Side-chain swaps in a nanobody against an alpha amylase inhibitor

The target was the alpha amylase inhibitor of Actinokineospora globicatena: MMKTLRAVTATVVVAGGLIAGAAPAQALQNCFAWINGTKNAHATCNSGGGALHELEALAYCRNTNGSTFTVTGNTVTGVSSVSTASCPGSSVVYDKSYLLG

The starting nanobody, numbered sequentially along its chain, was: QVQLVESGGGLVQAGGSLRLSCAASGLTLSNAENGWFRQAPGKEREFVAAILGDGSLNYADSVKGRFTISRDNSKNTQYLQMNSLKPEDTAVYYCAAIKFFDSSGKTGSVYWGQGTQVTVSS

All structures and effects on binding described here were computed, not measured.

The first mutant changed the nanobody's Ser109 to Asp, in CDR3, where the serine only grazed the target's Ser80 and Val82. It was predicted to bind worse. Aspartate brushed the same residues and Ser81, while the nanobody's Phe100 lost its packing against Val82. A charge with no partner probably suited this uncharged patch poorly. The starting design remained the current lead.

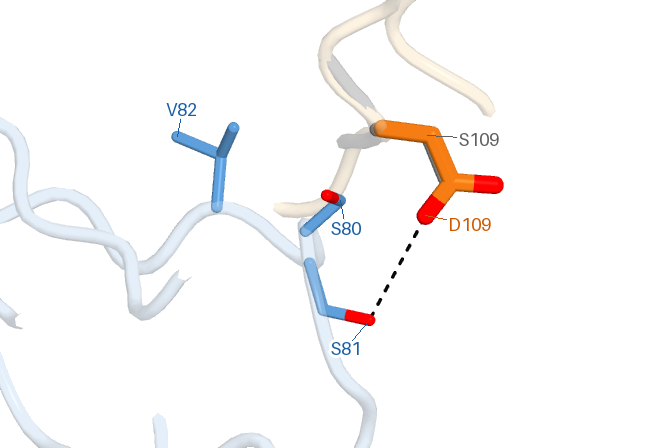
Ser109 to Asp beside the target's Ser80, Ser81 and Val82, with the old side chain gray, the new one orange and target residues blue. Dashes in these pictures mark polar contacts in a single prediction; only those that persist from model to model count as bonds in the text.

The next mutant combined Leu52 to Asp in CDR2 with Phe100 to Met and Gly108 to Tyr in CDR3. Leu52 had rested on the target's Asn36, Phe100 had lain against its His42 and Val82, and Gly108 had formed a backbone-to-backbone hydrogen bond with Val82. Predicted binding was far worse, and no reliable pose emerged. Tyrosine may have crowded the paired backbones, though any of the swaps could have contributed.

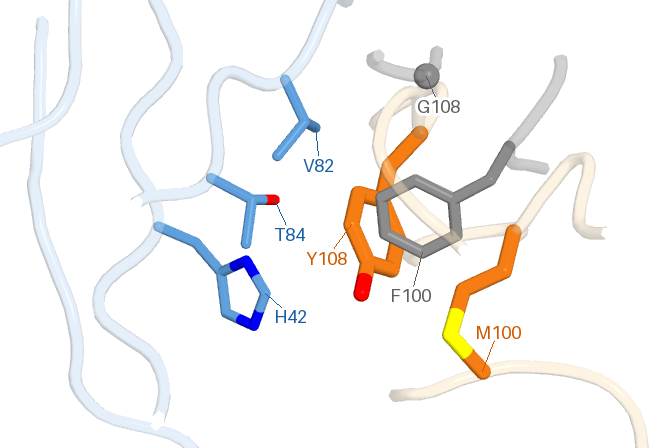
Gly108 to Tyr and Phe100 to Met, with the target's His42, Val82 and Thr84.

Leu52 to Glu was then paired with Lys106 to Gly. The leucine had contacted the target's Asn36, while the CDR3 lysine had packed against its Thr84 and hydrogen-bonded to it through the backbone. This mutant was predicted to bind worse. Glu52 kept the Asn36 contact and bonded to the target's Gly37 backbone, but the nanobody's Asn58 lost its bond to the Ile35 backbone. Gly106 kept the backbone bond without the packing. The losses apparently outweighed the gain.

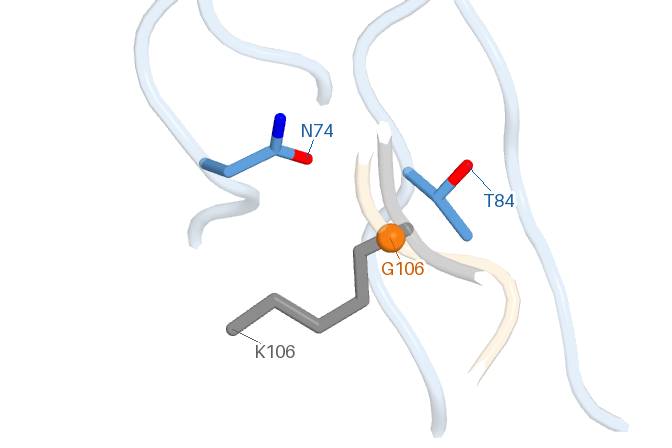
Lys106 to Gly, with the target's Asn74 and Thr84.

Another mutant carried Asn31 to Asp, at a CDR1 position with no lasting target contact, and Thr107 to Ser, at a CDR3 position hydrogen-bonded to the target's Asn74. Predicted binding was essentially unchanged, and neither swap was kept. Asp31 stayed out of the interface and Ser107 retained the bond, suggesting that the hydroxyl mattered more than threonine's methyl group.

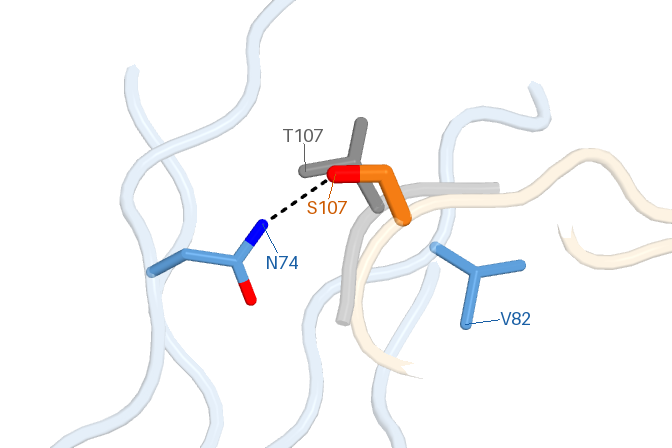
Thr107 to Ser near the target's Asn74 and Val82.

Gly105 to Ala and Gly108 to Ile replaced two CDR3 glycines, the former just reaching the target's Thr84 and the latter paired with its Val82 backbone. The mutant was predicted to bind far worse and could not be placed with confidence. Glycine permits close approaches and unusual backbone angles, and a branched isoleucine at 108 may have prevented either. The alanine's share was unknown.

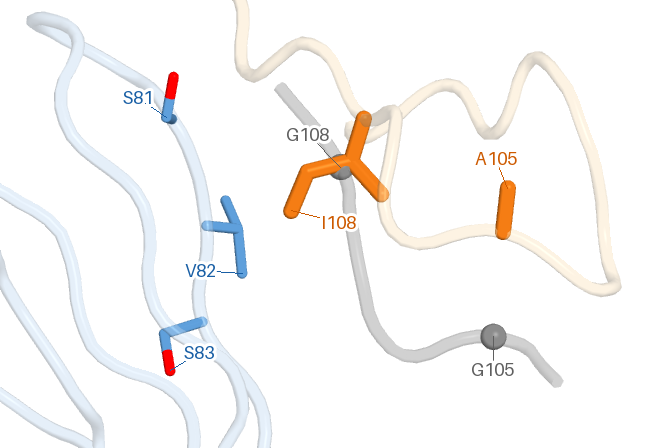
Gly108 to Ile and Gly105 to Ala, laid onto the current lead's pose, with the target's Ser81, Val82 and Ser83.

Leu52 to Ile, Asn58 to Ala and Ser109 to Arg came together. The old residues had, respectively, leaned on the target's Asn36, bonded to its Ile35 backbone from CDR2, and skimmed its Ser80 and Val82. The prediction was for worse binding. Ile52 and Arg109 touched what their predecessors had, but Ala58 made no stable contact. Removing the amide's hydrogen bond was a plausible cause, though it was not tested alone.

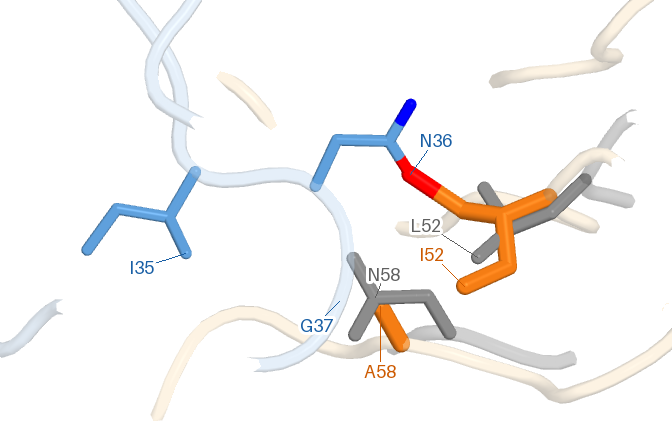
Leu52 to Ile and Asn58 to Ala, with the target's Ile35, Asn36 and Gly37.

Ser109 to His, on its own, altered the serine that lightly touched the target's Ser80 and Val82. This mutant was predicted to bind better and became the current lead. Histidine packed against Ser80, turning a glancing contact into a fuller one. Its flat, polar and usually neutral ring probably covered this surface without the cost of aspartate's charge.

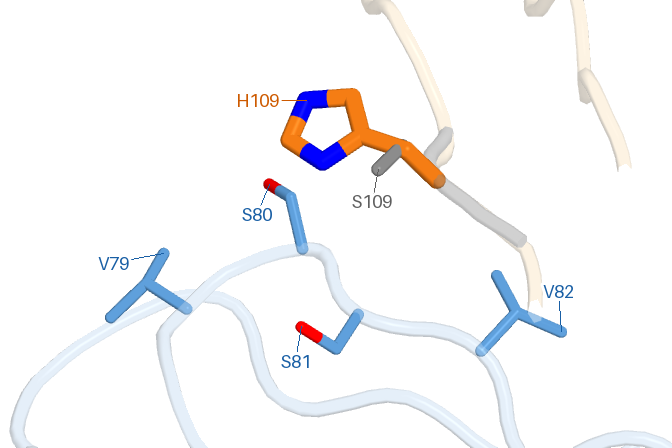
Ser109 to His beside the target's Val79, Ser80, Ser81 and Val82.

With His109 in place, Lys106 to Ile replaced the residue that lay against the target's Thr84 and bonded to it through the backbone. It was predicted to bind worse. Ile106 kept the bond but packed against the target's Asn74 instead, and His109 gained a bond to the Ser80 backbone. Both glycine and isoleucine had given up the Thr84 packing, so lysine's long, flexible chain may have fitted this spot better.

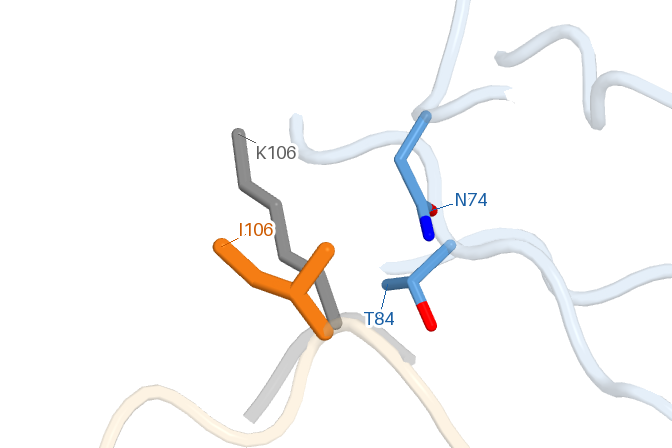
Lys106 to Ile, with the target's Asn74 and Thr84.

Gly108 to His was a single swap at the residue whose backbone paired with the target's Val82. The mutant was predicted to bind far worse, with no dependable pose. Here the damage could be assigned to position 108 alone. Most likely, the close approach to the target's strand left no room for a ring.

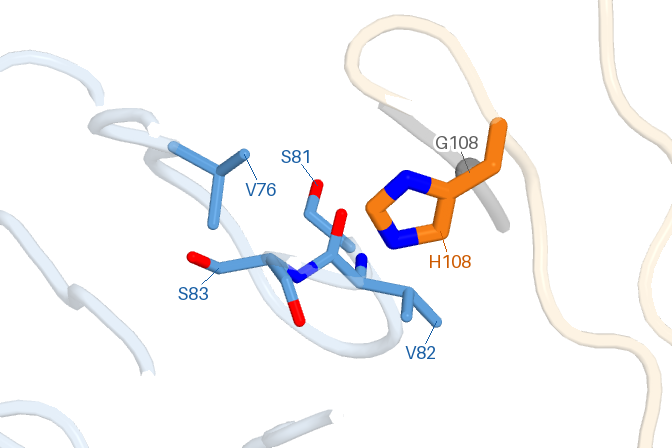
Gly108 to His, laid onto the current lead's pose, with the target's Val76, Ser81, Val82 and Ser83.

The following mutant brought together Phe100 to Asn, Lys106 to Thr and Gly108 to Ser. Phe100 had covered the target's His42 and Val82, Lys106 had engaged Thr84, and Gly108 had bonded to Val82. Binding was predicted to be far worse, and the pose was uncertain. Even serine may have been too much at 108, but losing the aromatic ring or the lysine could also have been responsible.

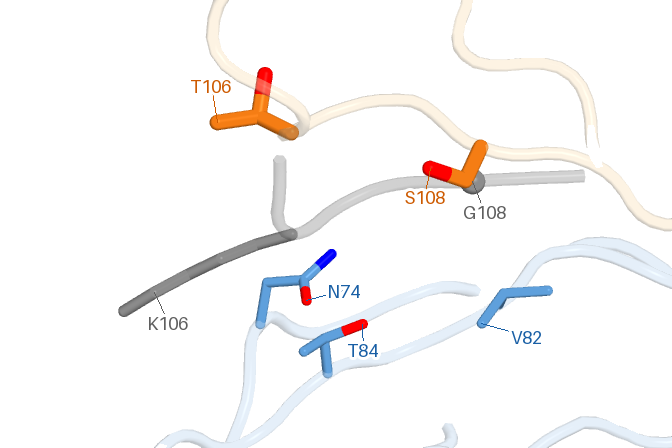
Gly108 to Ser and Lys106 to Thr, with the target's Asn74, Val82 and Thr84.

Ala50 to Leu and Leu52 to Tyr in CDR2 were joined by Val110 to Pro in CDR3. Ala50 had grazed the target's Asn36 and Leu52 had packed against it. Val110 had nestled among the target's Thr44, Ser80 and Val82, its backbone bonded to that of Ser80. This mutant was predicted to bind far worse, and no convincing complex formed. Proline lacks a backbone NH and may have broken the pairing, while the larger CDR2 residues could have crowded Asn36.

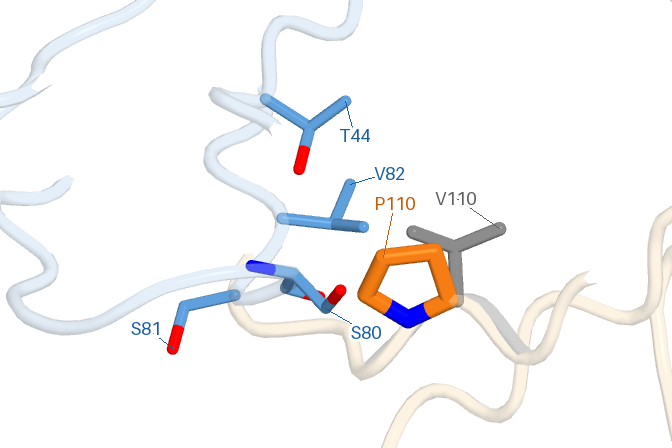
Val110 to Pro, laid onto the current lead's pose, with the target's Thr44, Ser80, Ser81 and Val82.

Ala50 to Arg, Leu52 to Phe and Gly108 to Phe enlarged both residues beside the target's Asn36 and the glycine paired with its Val82. Far worse binding was predicted, again without a trustworthy pose. Given the histidine result, a ring at 108 was probably enough to explain this, so little could be inferred about the CDR2 swaps.

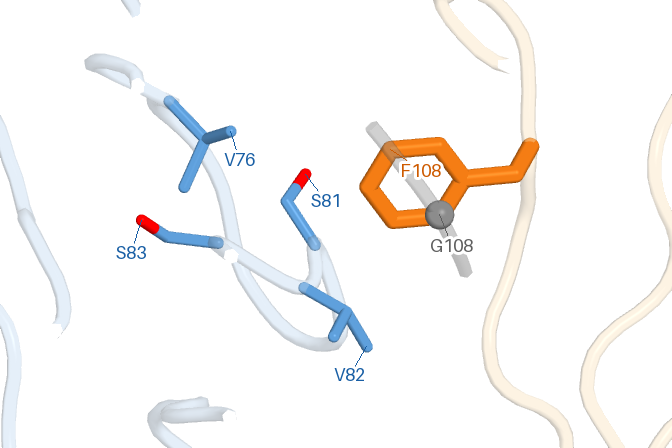
Gly108 to Phe, laid onto the current lead's pose, with the target's Val76, Ser81, Val82 and Ser83.

Phe100 to Trp was combined with Thr107 to Ser. The phenylalanine had rested on the target's His42 and Val82, and the threonine had bonded to its Asn74. The mutant was predicted to bind better, and both swaps passed into the current lead. Trp100 and Ser107 kept those same partners. Since Ser107 had looked neutral in an earlier pairing, tryptophan's broader ring was the likelier source of the gain, although it was never tried alone.

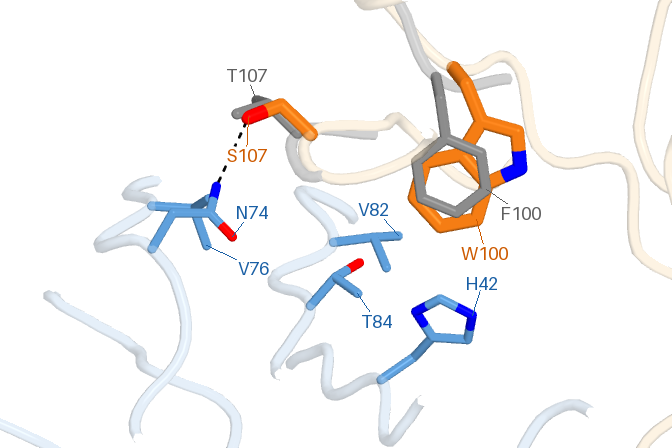
Phe100 to Trp and Thr107 to Ser, with the target's His42, Asn74, Val76, Val82 and Thr84.

Next came Gly108 to Asn and His109 to Glu, at the neighbors that paired with the target's Val82 and packed against its Ser80. This mutant was predicted to bind far worse. Asn108 packed against Val82 and bonded to its backbone, but the backbone-to-backbone bond was gone, and Glu109 hardly reached Ser80. The nanobody's Lys106 gained contact with Asn74 but lost its bond to Thr84, Ser107 lost its bond to Asn74, and Ile98 left the target's Trp34. Such scattered losses suggested that CDR3 had shifted to accommodate a side chain at 108.

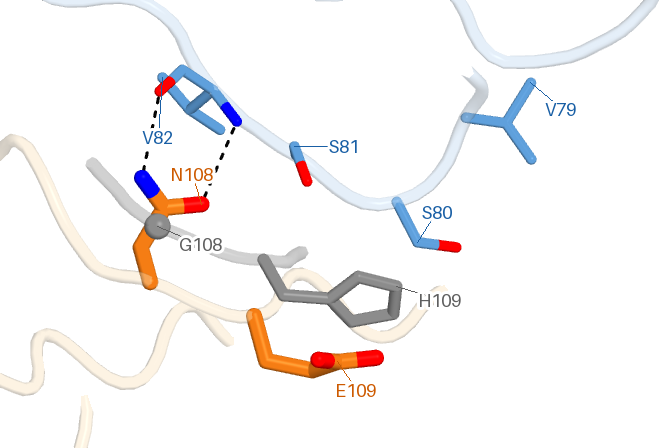
Gly108 to Asn and His109 to Glu, with the target's Val79, Ser80, Ser81 and Val82.

Trp100 to Tyr, Gly105 to Gln and His109 to Pro were made together. In the current lead, Trp100 covered the target's His42 and Val82, Gly105 bonded to Thr84 through its backbone, and His109 lay against Ser80. The mutant was predicted to bind far worse and had no well-defined pose. Proline between the paired residues 108 and 110 may have distorted the backbone, but the swaps could not be separated.

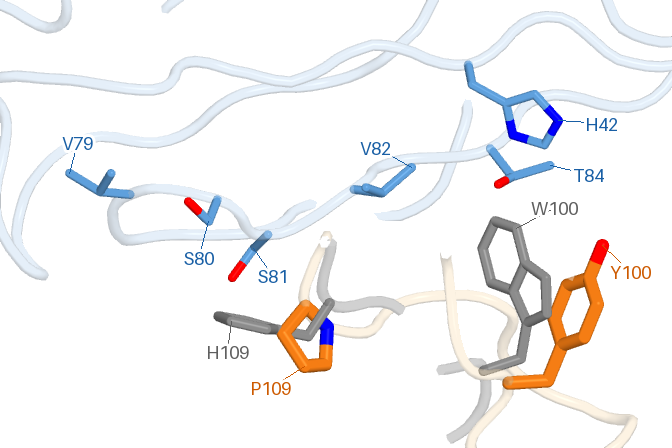
Trp100 to Tyr and His109 to Pro, with the target's His42, Val79, Ser80, Ser81, Val82 and Thr84.

A further mutant carried Asn58 to Arg, Ile98 to Val and Ser107 to Thr. Asn58 had by then bonded to both the target's Ile35 backbone and its Asn36, Ile98 in CDR3 had touched Trp34, and Ser107 had bonded to Asn74. Predicted binding was worse. Arg58 merely brushed the target's Gly37, the shorter Val98 lost steady contact, and Thr107 kept the bond. As with alanine, the missing hydrogen bonding at 58 offered a likely explanation, possibly compounded by the change at 98.

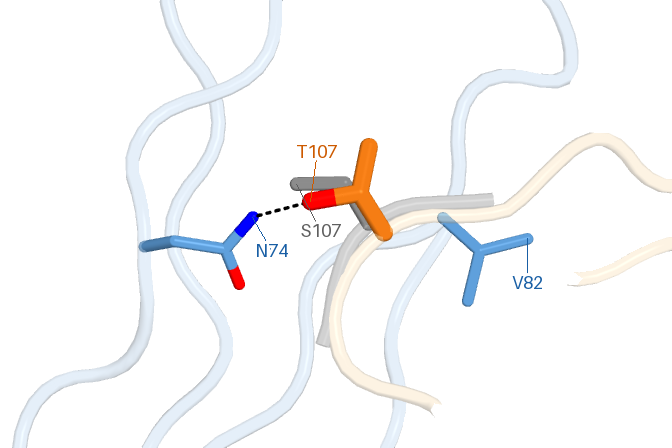
Ser107 to Thr near the target's Asn74 and Val82.

Gly53 to Pro and Asn58 to Asp in CDR2 accompanied Gly105 to Ser. Gly53 had made no regular target contact, Asn58 had bonded to the target's Ile35 backbone and Asn36, and Gly105 had bonded to Thr84. This mutant was predicted to bind better, and all its swaps were kept. Asp58 bonded to and packed against Asn36, and traded the Ile35 bond for one to the Gly37 backbone. The nanobody's Phe47 also gained contact with Asn36, although Ile98 lost Trp34. Ser105 retained the backbone bond, and Pro53 stayed clear of the target. Aspartate may have suited the local hydrogen-bond donors, and proline may have stiffened CDR2, but no swap could be credited individually.

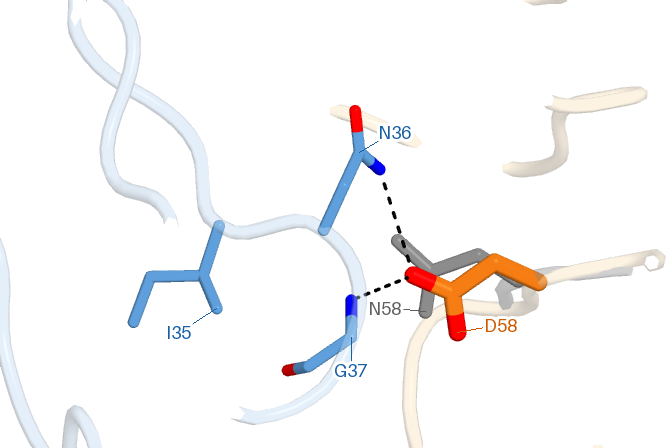
Asn58 to Asp, with the target's Ile35, Asn36 and Gly37.

That mutant was the best overall, carrying Pro53, Asp58, Trp100, Ser105, Ser107 and His109. It had a confidently modelled interface and was predicted to bind far better than the starting nanobody. Its sequence was: QVQLVESGGGLVQAGGSLRLSCAASGLTLSNAENGWFRQAPGKEREFVAAILPDGSLDYADSVKGRFTISRDNSKNTQYLQMNSLKPEDTAVYYCAAIKWFDSSSKSGHVYWGQGTQVTVSS

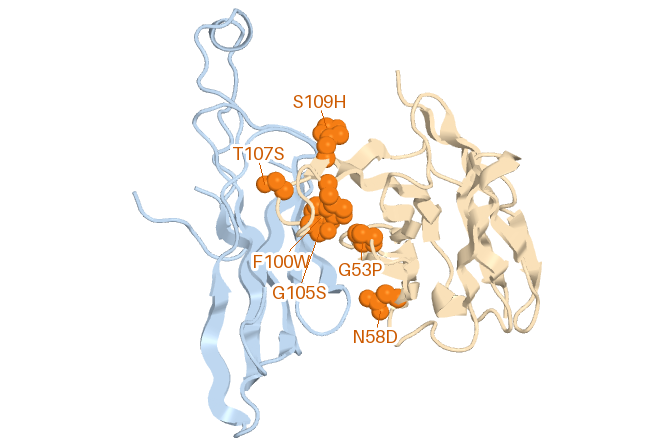
The whole final complex, with the target pale blue, the nanobody pale orange and side chains that differ from the start as orange spheres.

Against this target, the predictions favored a CDR3 lying closely along Ser80 to Thr84, held by backbone bonds from nanobody positions 105, 106, 108 and 110. They favored glycine at 108 and a large aromatic at 100 over the target's His42 and Val82. The preferred neighbors were lysine at 106, a small hydroxyl side chain at 107 for the target's Asn74, and histidine at 109 against its Ser80, with valine retained at 110.

In CDR2, the predictions favored a short hydrogen-bonding residue at 58 beside the target's Asn36 and Gly37, with leucine retained at 52. The nanobody's framework residues Phe37, Glu44, Arg45, Phe47 and Trp112 together covered the target's Phe32 and Trp34, and Trp112 bonded to its Asn46, but none was varied. The clearest thing to avoid was a side chain at 108, since every mutant with one was predicted to bind far worse. With less certainty, mostly from combined swaps, the predictions also disfavored charge at 109, proline at 109 or 110, and any residue at 58 that gave up its hydrogen bonds.